# Mutational Analysis of an Antibody Fv Designed Against a Putative Transcriptional Regulator

The starting design was an antibody Fv, with a heavy chain (HC) and a light chain (LC), modelled against a putative transcriptional regulator from Actinomycetes.

Target: MPHRFPGSPEQPLYEIKANLFKALAHPARIRVLEILSANARATAVGEILADTELEPTLLSQHLAVLKRHRVVTAQRVGNAVYYELAHPMISELLVIARTFLADVLGAQRDQWEALERLPPLGRGE

Starting design: VH: QVQLQQSGAELMKPGASVKISCKSTGYTFTNYWIEWIKQRPGHGLEWIGEIKLKTGYTNYNEKFKGKATFTADTSSNTAYMQLSSLTFEDSAVYYCARRSVIVPGVILHYWGQGTSVTVSS VL: DIVMTQSPSSLSASLGGRVTITCKASQDVNSYLGWYQHRPGKGPRLLIHYASRLVPGIPSRFSGGGSGRDYSFNISNLEPEDIATYYCLQGRFSATFGGGTKLEIK

Backbone model:
Amino acid sequence: MPHRFPGSPEQPLYEIKANLFKALAHPARIRVLEILSANARATAVGEILADTELEPTLLSQHLAVLKRHRVVTAQRVGNAVYYELAHPMISELLVIARTFLADVLGAQRDQWEALERLPPLGRGE
Amino acid sequence: QVQLQQSGAELMKPGASVKISCKSTGYTFTNYWIEWIKQRPGHGLEWIGEIKLKTGYTNYNEKFKGKATFTADTSSNTAYMQLSSLTFEDSAVYYCARRSVIVPGVILHYWGQGTSVTVSS
Amino acid sequence: DIVMTQSPSSLSASLGGRVTITCKASQDVNSYLGWYQHRPGKGPRLLIHYASRLVPGIPSRFSGGGSGRDYSFNISNLEPEDIATYYCLQGRFSATFGGGTKLEIK
């Protein structure tokens, strides 16, 4: 019998995990998460727009997906809306993915050097 | 070693503008933000705002919108703050500081030496 | 905008003594808070980050704690070099200094 996540009365844990990975499964959403991780604080939508260079409507759609799946949280403070990683372990998940890709792609030197150019990820500690 | 070197003291008249520089050495400039802080004599510290050096994105304390303008020149690793329409209340020591990227929040381990601005008639 | 209410605004204490300074945020700042020392004639110095983590090289007689909206900073075994003004800085959203606490040693 699969374990149930607290506060999720009808879904097995493997379905909850699958929905989490669906929320991450887009390049724009990965870029947003990397920005939030590197900033290591709440980040205004205007900064995310500047960094991603996405259309505002498109960014809004991606942020809504991340928020719906509880990967990020949003809060209005003053005249700005701020986004954060919902938990510092999201940053660690991105680091694990990078480490995995480095190991898998390590035999291809050019790909390894491309991975070395990825922006630094913030630390949640 | 990380250093932030600010421009020298300024003696200004009311209504003028002044531009303070903050030159960085010892680190990759564009990986960071520069924070700007005001310290009036006998008063506490005030956060003026910040600039993200990679993109030029700026975030201002509402109190300083219209007063302070941040720019940066990535070719010279120098951040700038311009103060416009100077008044006697703008007389202060102004600091630049580099925001940490390895700890959460706005954490300021490395500071410039401060730039004194005096506004008098 | 987040308001940081720092208390007390000034303190007088004896050498070897202990003091406590508090900062209360107008909303949750998630421990995104540092404590700073500003001695006369010197620039500000970071003492504590993430509410409770001591910066390398800072004496362990400095400590911090708290969470959410309520944060505290403690100096034990006061020394003459501790004469300074102390500030908290929240950095969860924008950033806001507390009003400062001027410490004198009698």

Numbering is sequential along each chain, and residues without an HC or LC prefix belong to the target. All structures and changes in binding were computed, not measured.

The Fv sat over the target loop containing R41, which formed a salt bridge with HC E50 and was surrounded by CDR-H3, CDR-L1 and CDR-L3. On one side, CDR-H2 met a helix bearing E47 and D51. On the other, CDR-L3 reached the strand residues Q75, V77, Y82 and E84.

## 1. HC T55S/Y57P and LC Q27D/G91R

HC T55 had packed against D51, and HC Y57 against G46, E47 and A50. LC Q27 had hydrogen-bonded to Q75, and the LC G91 backbone to R41. Following these mutations, the target was predicted to be bound far worse than by the starting design. No reliable pose emerged. Lost helix packing or a new positive charge near R41 could have been responsible.

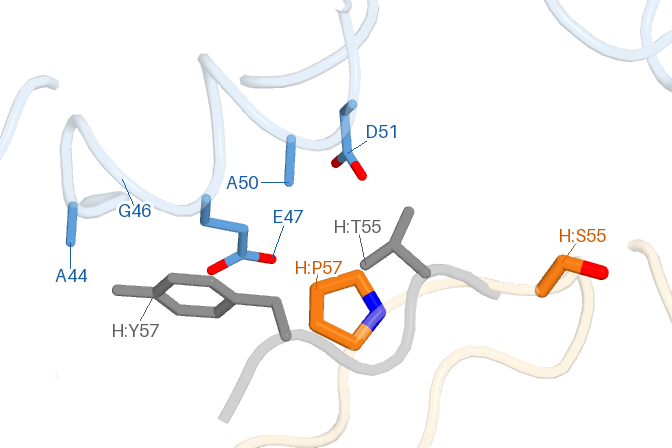
HC T55S/Y57P near G46, E47, A50 and D51, with old side chains gray, new ones orange and target residues blue. Throughout, dashed lines are the polar contacts of just the one model drawn; the discussion ignores those that don't recur across predictions.

## 2. HC R99Q and LC S94E

HC R99 had hydrogen-bonded to the N39 backbone and lain against R41 despite their like charges, while the LC S94 backbone bonded to R41. Per the model, this pair severely impaired recognition. The variant could not be placed confidently, and neither mutation could be singled out.

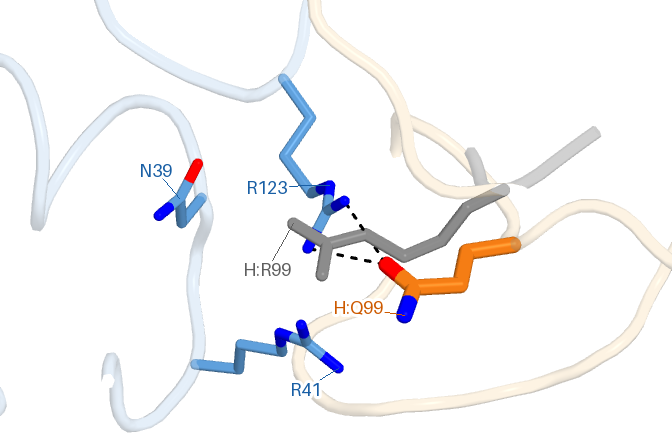
HC R99Q near N39, R41 and R123.

## 3. LC F93P

LC F93 had packed against A42, Q75, V77 and Y82, with its backbone hydrogen-bonded to R41. Proline was predicted to impair binding. The pose became uncertain, probably because proline cannot cover the same surface as an aromatic ring and also constrains the loop.

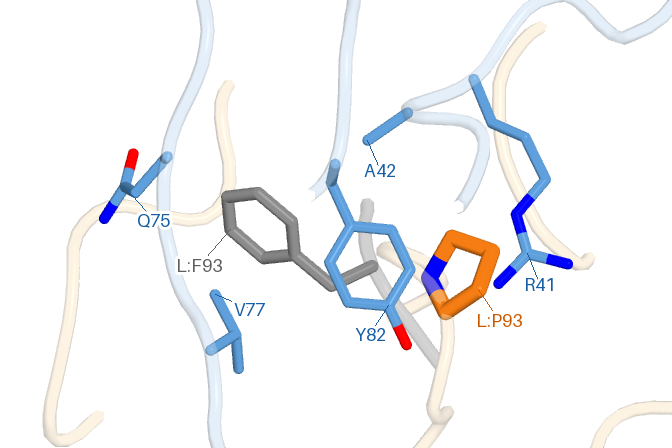
LC F93P, overlaid on the earlier design's pose, near R41, A42, Q75, V77 and Y82.

## 4. HC R99H/V106I

Both original residues had flanked R41, and HC R99 also bonded to N39. The computed outcome of replacing them was a decline in binding. No dependable pose was found; the altered shapes may have fitted poorly around R41.

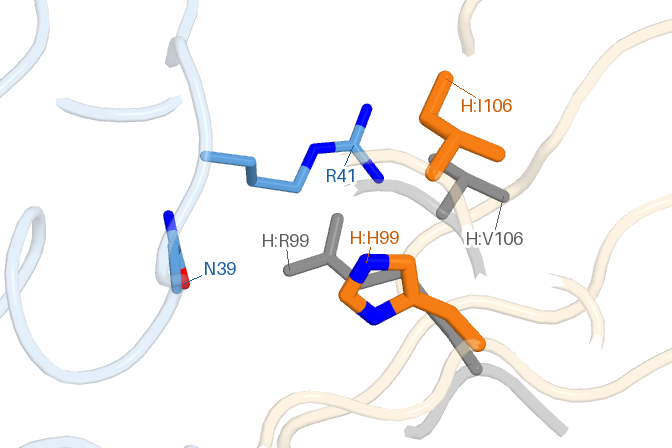
HC R99H/V106I near N39 and R41.

## 5. HC V103D and LC G91L

HC V103 had grazed A40, and LC G91 had bonded to R41 through its backbone. The model suggested that these mutations left affinity higher than before, and the variant became the current lead. LC L91 kept the backbone bond, while HC D103 barely reached R123. HC W33 shifted from N39 to E47, and HC K52 lost its N39 bond and its packing on E47. These contacts did not clearly explain the gain.

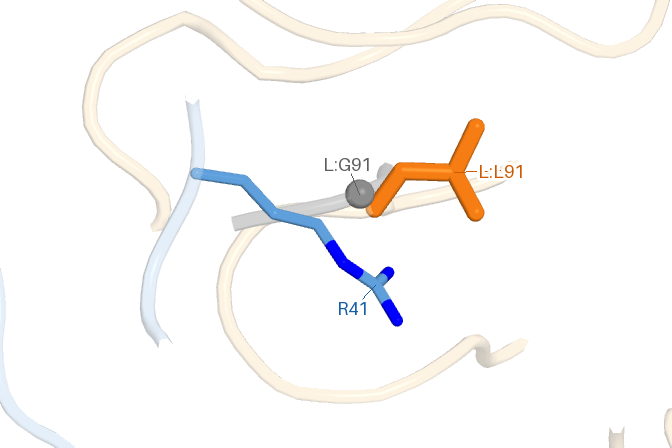
LC G91L near R41.

## 6. HC Y57T and LC S94R

HC Y57 had covered G46, E47 and A50, and the LC S94 backbone had bonded to R41. Following both substitutions, predicted binding was far worse than for the current lead. No credible pose remained. Threonine may have been too small to cover the helix, or arginine may have repelled R41.

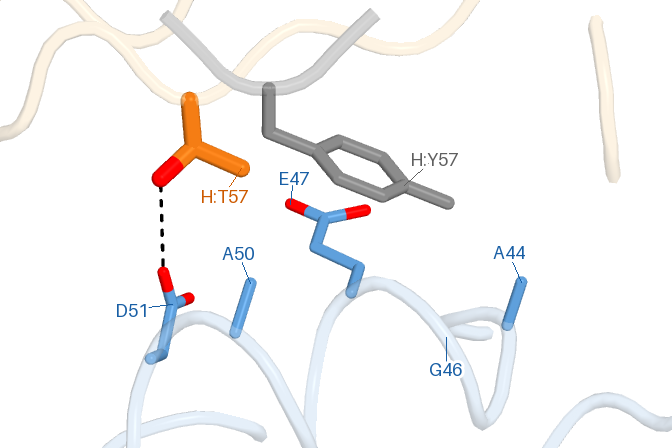
HC Y57T near G46, E47, A50 and D51.

## 7. HC N31S

HC N31 had made no persistent target contact. Per the model, serine left recognition essentially intact. It made no lasting contact either, consistent with a position outside the interface, and the current lead was kept.

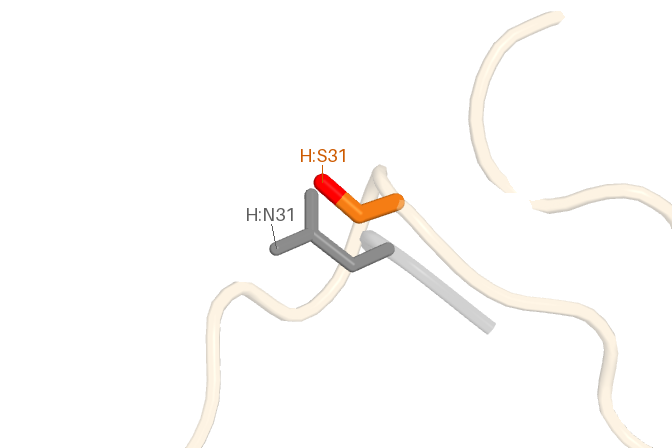
HC N31S, with no target residue close enough to be drawn.

## 8. HC K52H and LC L91F

HC K52 had formed salt bridges with E47 and D51, and the LC L91 backbone had bonded to R41. The pair was predicted to weaken binding. The pose shifted, leaving HC H52 barely in reach of either acid. LC F91 added packing on R41, HC W33 bonded to N39, and HC K54 paired with D51 but approached the like-charged R31. A short, largely neutral histidine probably could not replace lysine, although it was not tested alone.

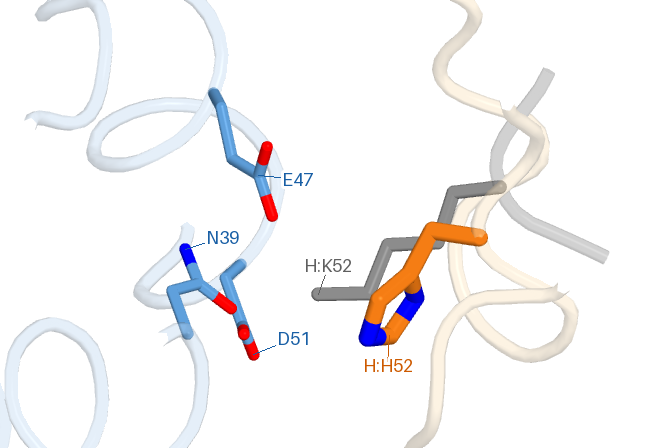
HC K52H near N39, E47 and D51.

## 9. HC N31S/W33H and LC Y32L/S94G

HC N31 had lacked steady contacts, HC W33 had packed on E47, LC Y32 had packed on R41, and the LC S94 backbone had bonded to R41. The computed outcome was an improvement, making this the current lead. HC H33 now hydrogen-bonded to E47, and both LC positions kept their R41 contacts. HC T55 gained packing on A50 and HC R99 on R41, although HC E50 neared the like-charged E47. The histidine's bond plausibly helped, but its contribution was not isolated.

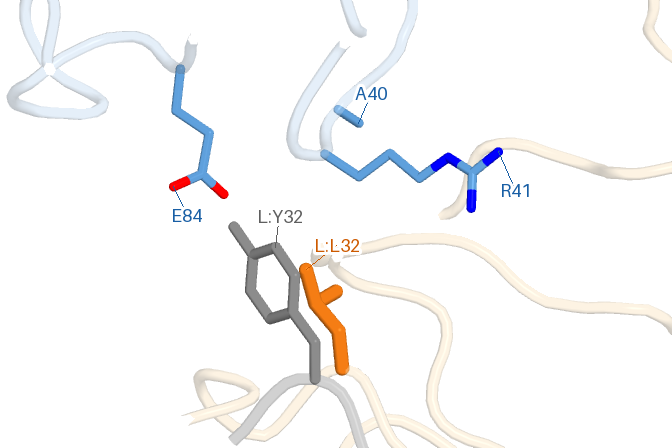
LC Y32L near A40, R41 and E84.

## 10. HC R99L

HC R99 had remained against R41, holding two positive charges together. The model suggested that leucine raised affinity, and this variant became the current lead. HC L99 still packed on R41, although the LC L91 backbone bond was lost. Leucine probably relieved repulsion while supplying a well-fitting nonpolar surface. Glutamine and histidine had also removed the charge, but were polar and accompanied by other mutations.

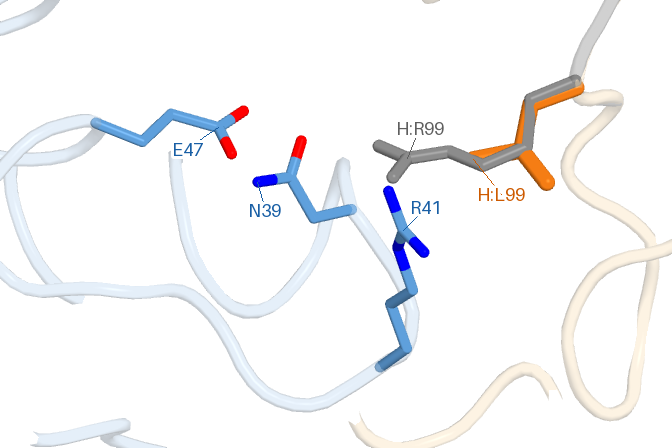
HC R99L near N39, R41 and E47.

## 11. HC N59Y and LC L32Y

HC N59 had only brushed Y82, and LC L32 had packed on R41. Following the introduction of two tyrosines, the target was predicted to be bound far worse. HC Y59 hydrogen-bonded to Y82, while LC Y32 bonded to the A40 backbone and packed on A40 and R41. The LC L91 bond returned, and A50 packing passed from HC T55 to HC Y57. However, HC H33 lost its hold on E47, which may have outweighed the additions.

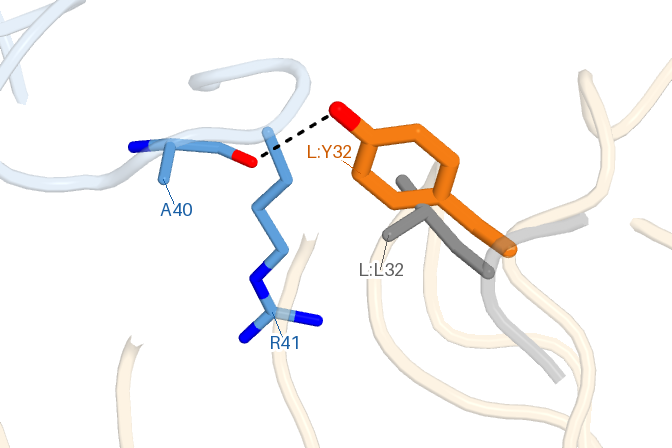
LC L32Y near A40 and R41.

## 12. HC T55H/Y57H and LC R92K/F93T

HC T55 and HC Y57 had covered the helix from G46 to D51. LC R92 had bonded to the A42 backbone and paired with E84, while LC F93 lay on A42 and the strands. Per the model, these mutations greatly impaired recognition. No convincing pose was obtained, perhaps because both flanks lost their large aromatic rings at once.

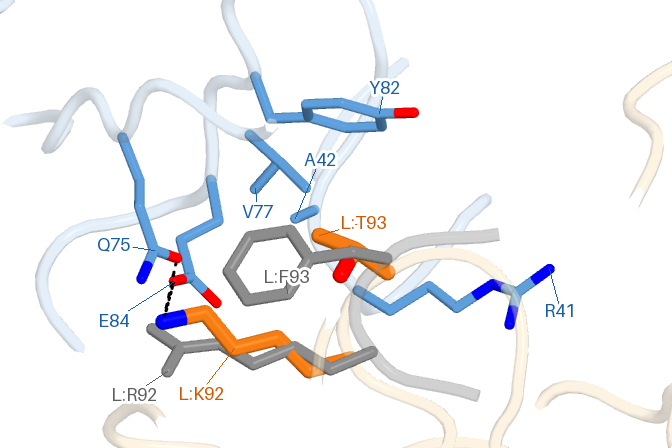
LC R92K/F93T near A42, Q75, V77, Y82 and E84.

## 13. HC I102T and LC N30K

Neither original residue had contacted the target consistently. Their replacement was predicted to improve binding, and the variant became the current lead. LC K30 formed a salt bridge with E84, and LC Q27 regained its bond to Q75, whereas HC T102 made no steady contact. The added charge pair was the likelier cause, though the mutations were not separated.

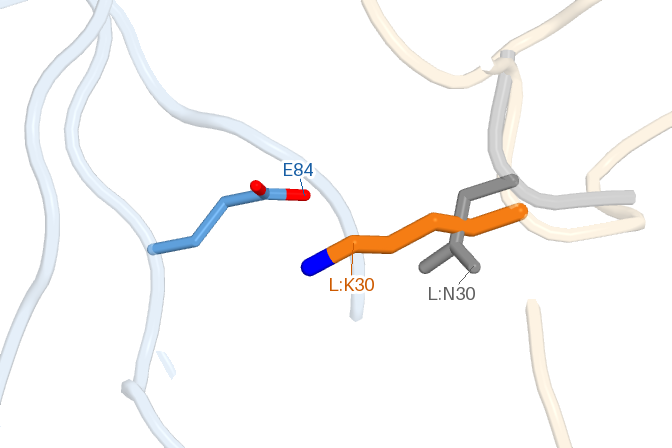
LC N30K near E84.

## 14. HC I107V and LC L32Y

HC I107 had made no stable contact, and LC L32 had rested on R41. The computed outcome was no appreciable change, so the current lead stood. HC V107 stayed clear of the target, while LC Y32 added a bond to the A40 backbone. HC E35 paired with R41, HC R98 paired with E125, and HC K52 bonded to N39, but LC Q27 released Q75. More contacts thus brought no predicted benefit.

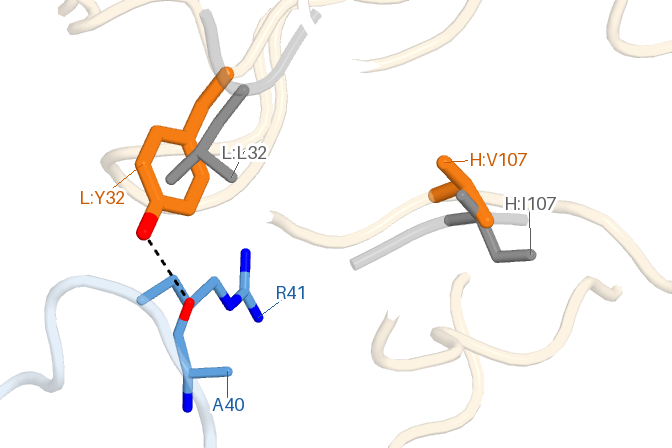
LC L32Y and HC I107V, with A40 and R41 of the target.

## 15. LC L32Y

Here the leucine packing on R41 was replaced alone. The model suggested that affinity remained about where it was, and the mutation was not retained. The bonds to A40 and N39 reappeared, and that to Q75 was again lost. Either side chain apparently covered R41 adequately.

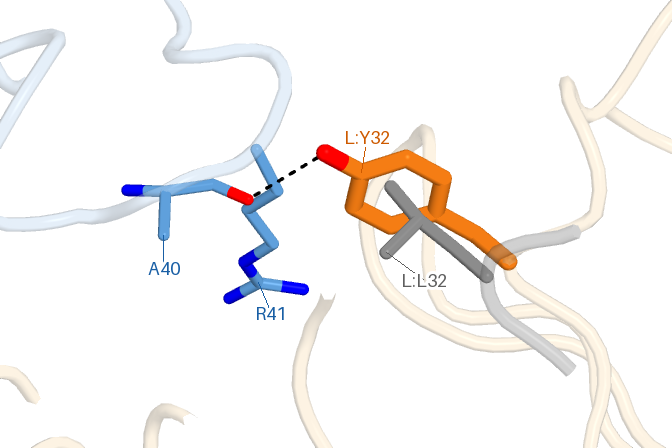
LC L32Y near A40 and R41.

## 16. HC N59Y

In the current lead, HC N59 hydrogen-bonded to Y82. Following its replacement, the target was predicted to be bound about as well as before, and the lead was unchanged. HC Y59 packed on A80 instead, and HC E35 paired with R41, possibly offsetting the lost bond.

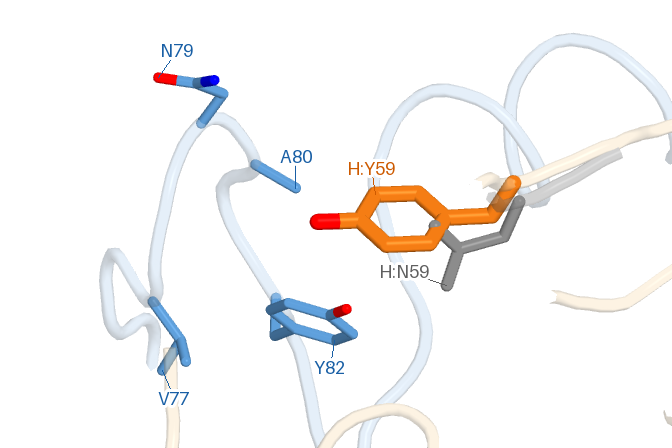
HC N59Y near V77, N79, A80 and Y82.

## 17. HC N59Y and LC L32Y

The two tyrosines were combined in the current lead, replacing the asparagine bonded to Y82 and the leucine against R41. Per the model, they impaired recognition. HC Y59 scarcely reached A80 or Y82, and LC R92 lost its backbone bond to A42, despite added bonds from LC Y32 and LC L91 and packing of HC Y57 on A50. Each tyrosine was tolerated alone, so together they may have hindered seating of the Fv.

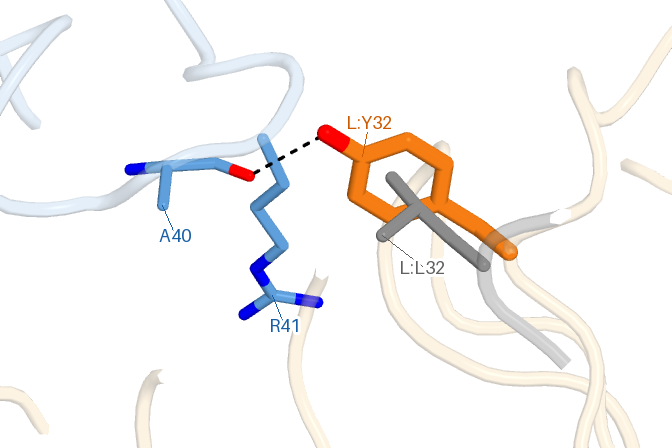
LC L32Y near A40 and R41.

## The final design and the preferences of the target

Variant 13 was the best overall, carrying HC N31S/W33H/R99L/I102T/V103D and LC N30K/Y32L/G91L/S94G. Its interface was modelled with confidence, and it was predicted to bind far better than the starting design.

Final design: VH: QVQLQQSGAELMKPGASVKISCKSTGYTFTSYHIEWIKQRPGHGLEWIGEIKLKTGYTNYNEKFKGKATFTADTSSNTAYMQLSSLTFEDSAVYYCARLSVTDPGVILHYWGQGTSVTVSS VL: DIVMTQSPSSLSASLGGRVTITCKASQDVKSLLGWYQHRPGKGPRLLIHYASRLVPGIPSRFSGGGSGRDYSFNISNLEPEDIATYYCLQLRFGATFGGGTKLEIK

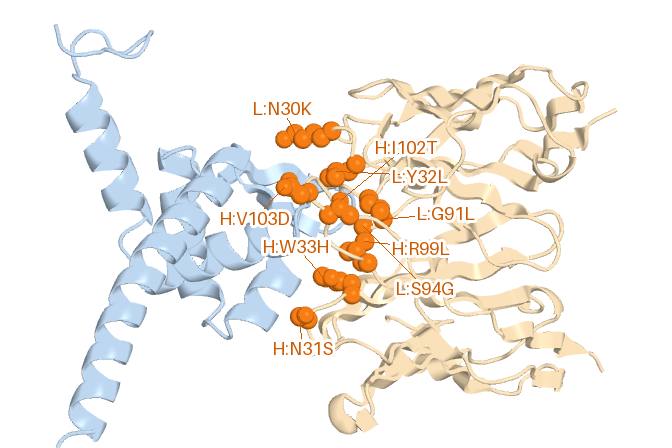
The final complex, with the target pale blue, the binder pale orange and side chains that differ from the start as orange spheres.

The predictions favored an enclosure for R41 built from an acid at HC 50, nonpolar side chains at HC 99 and HC 106, leucine or tyrosine at LC 32, and a backbone hydrogen bond from LC 94. On the helix, the favored designs offered E47 and D51 a lysine at HC 52, with a hydrogen-bonding histidine at HC 33 and tyrosine packing at HC 57. On the strands, they kept an aromatic ring at LC 93 and presented positive charges to E84 from LC 30 and LC 92.

The predictions disfavored arginine at HC 99, proline at LC 93, and simultaneous tyrosines at HC 59 and LC 32. Variants that replaced HC K52 or HC Y57, or placed charged residues at LC 91 or LC 94, also fared worse, though always alongside other mutations.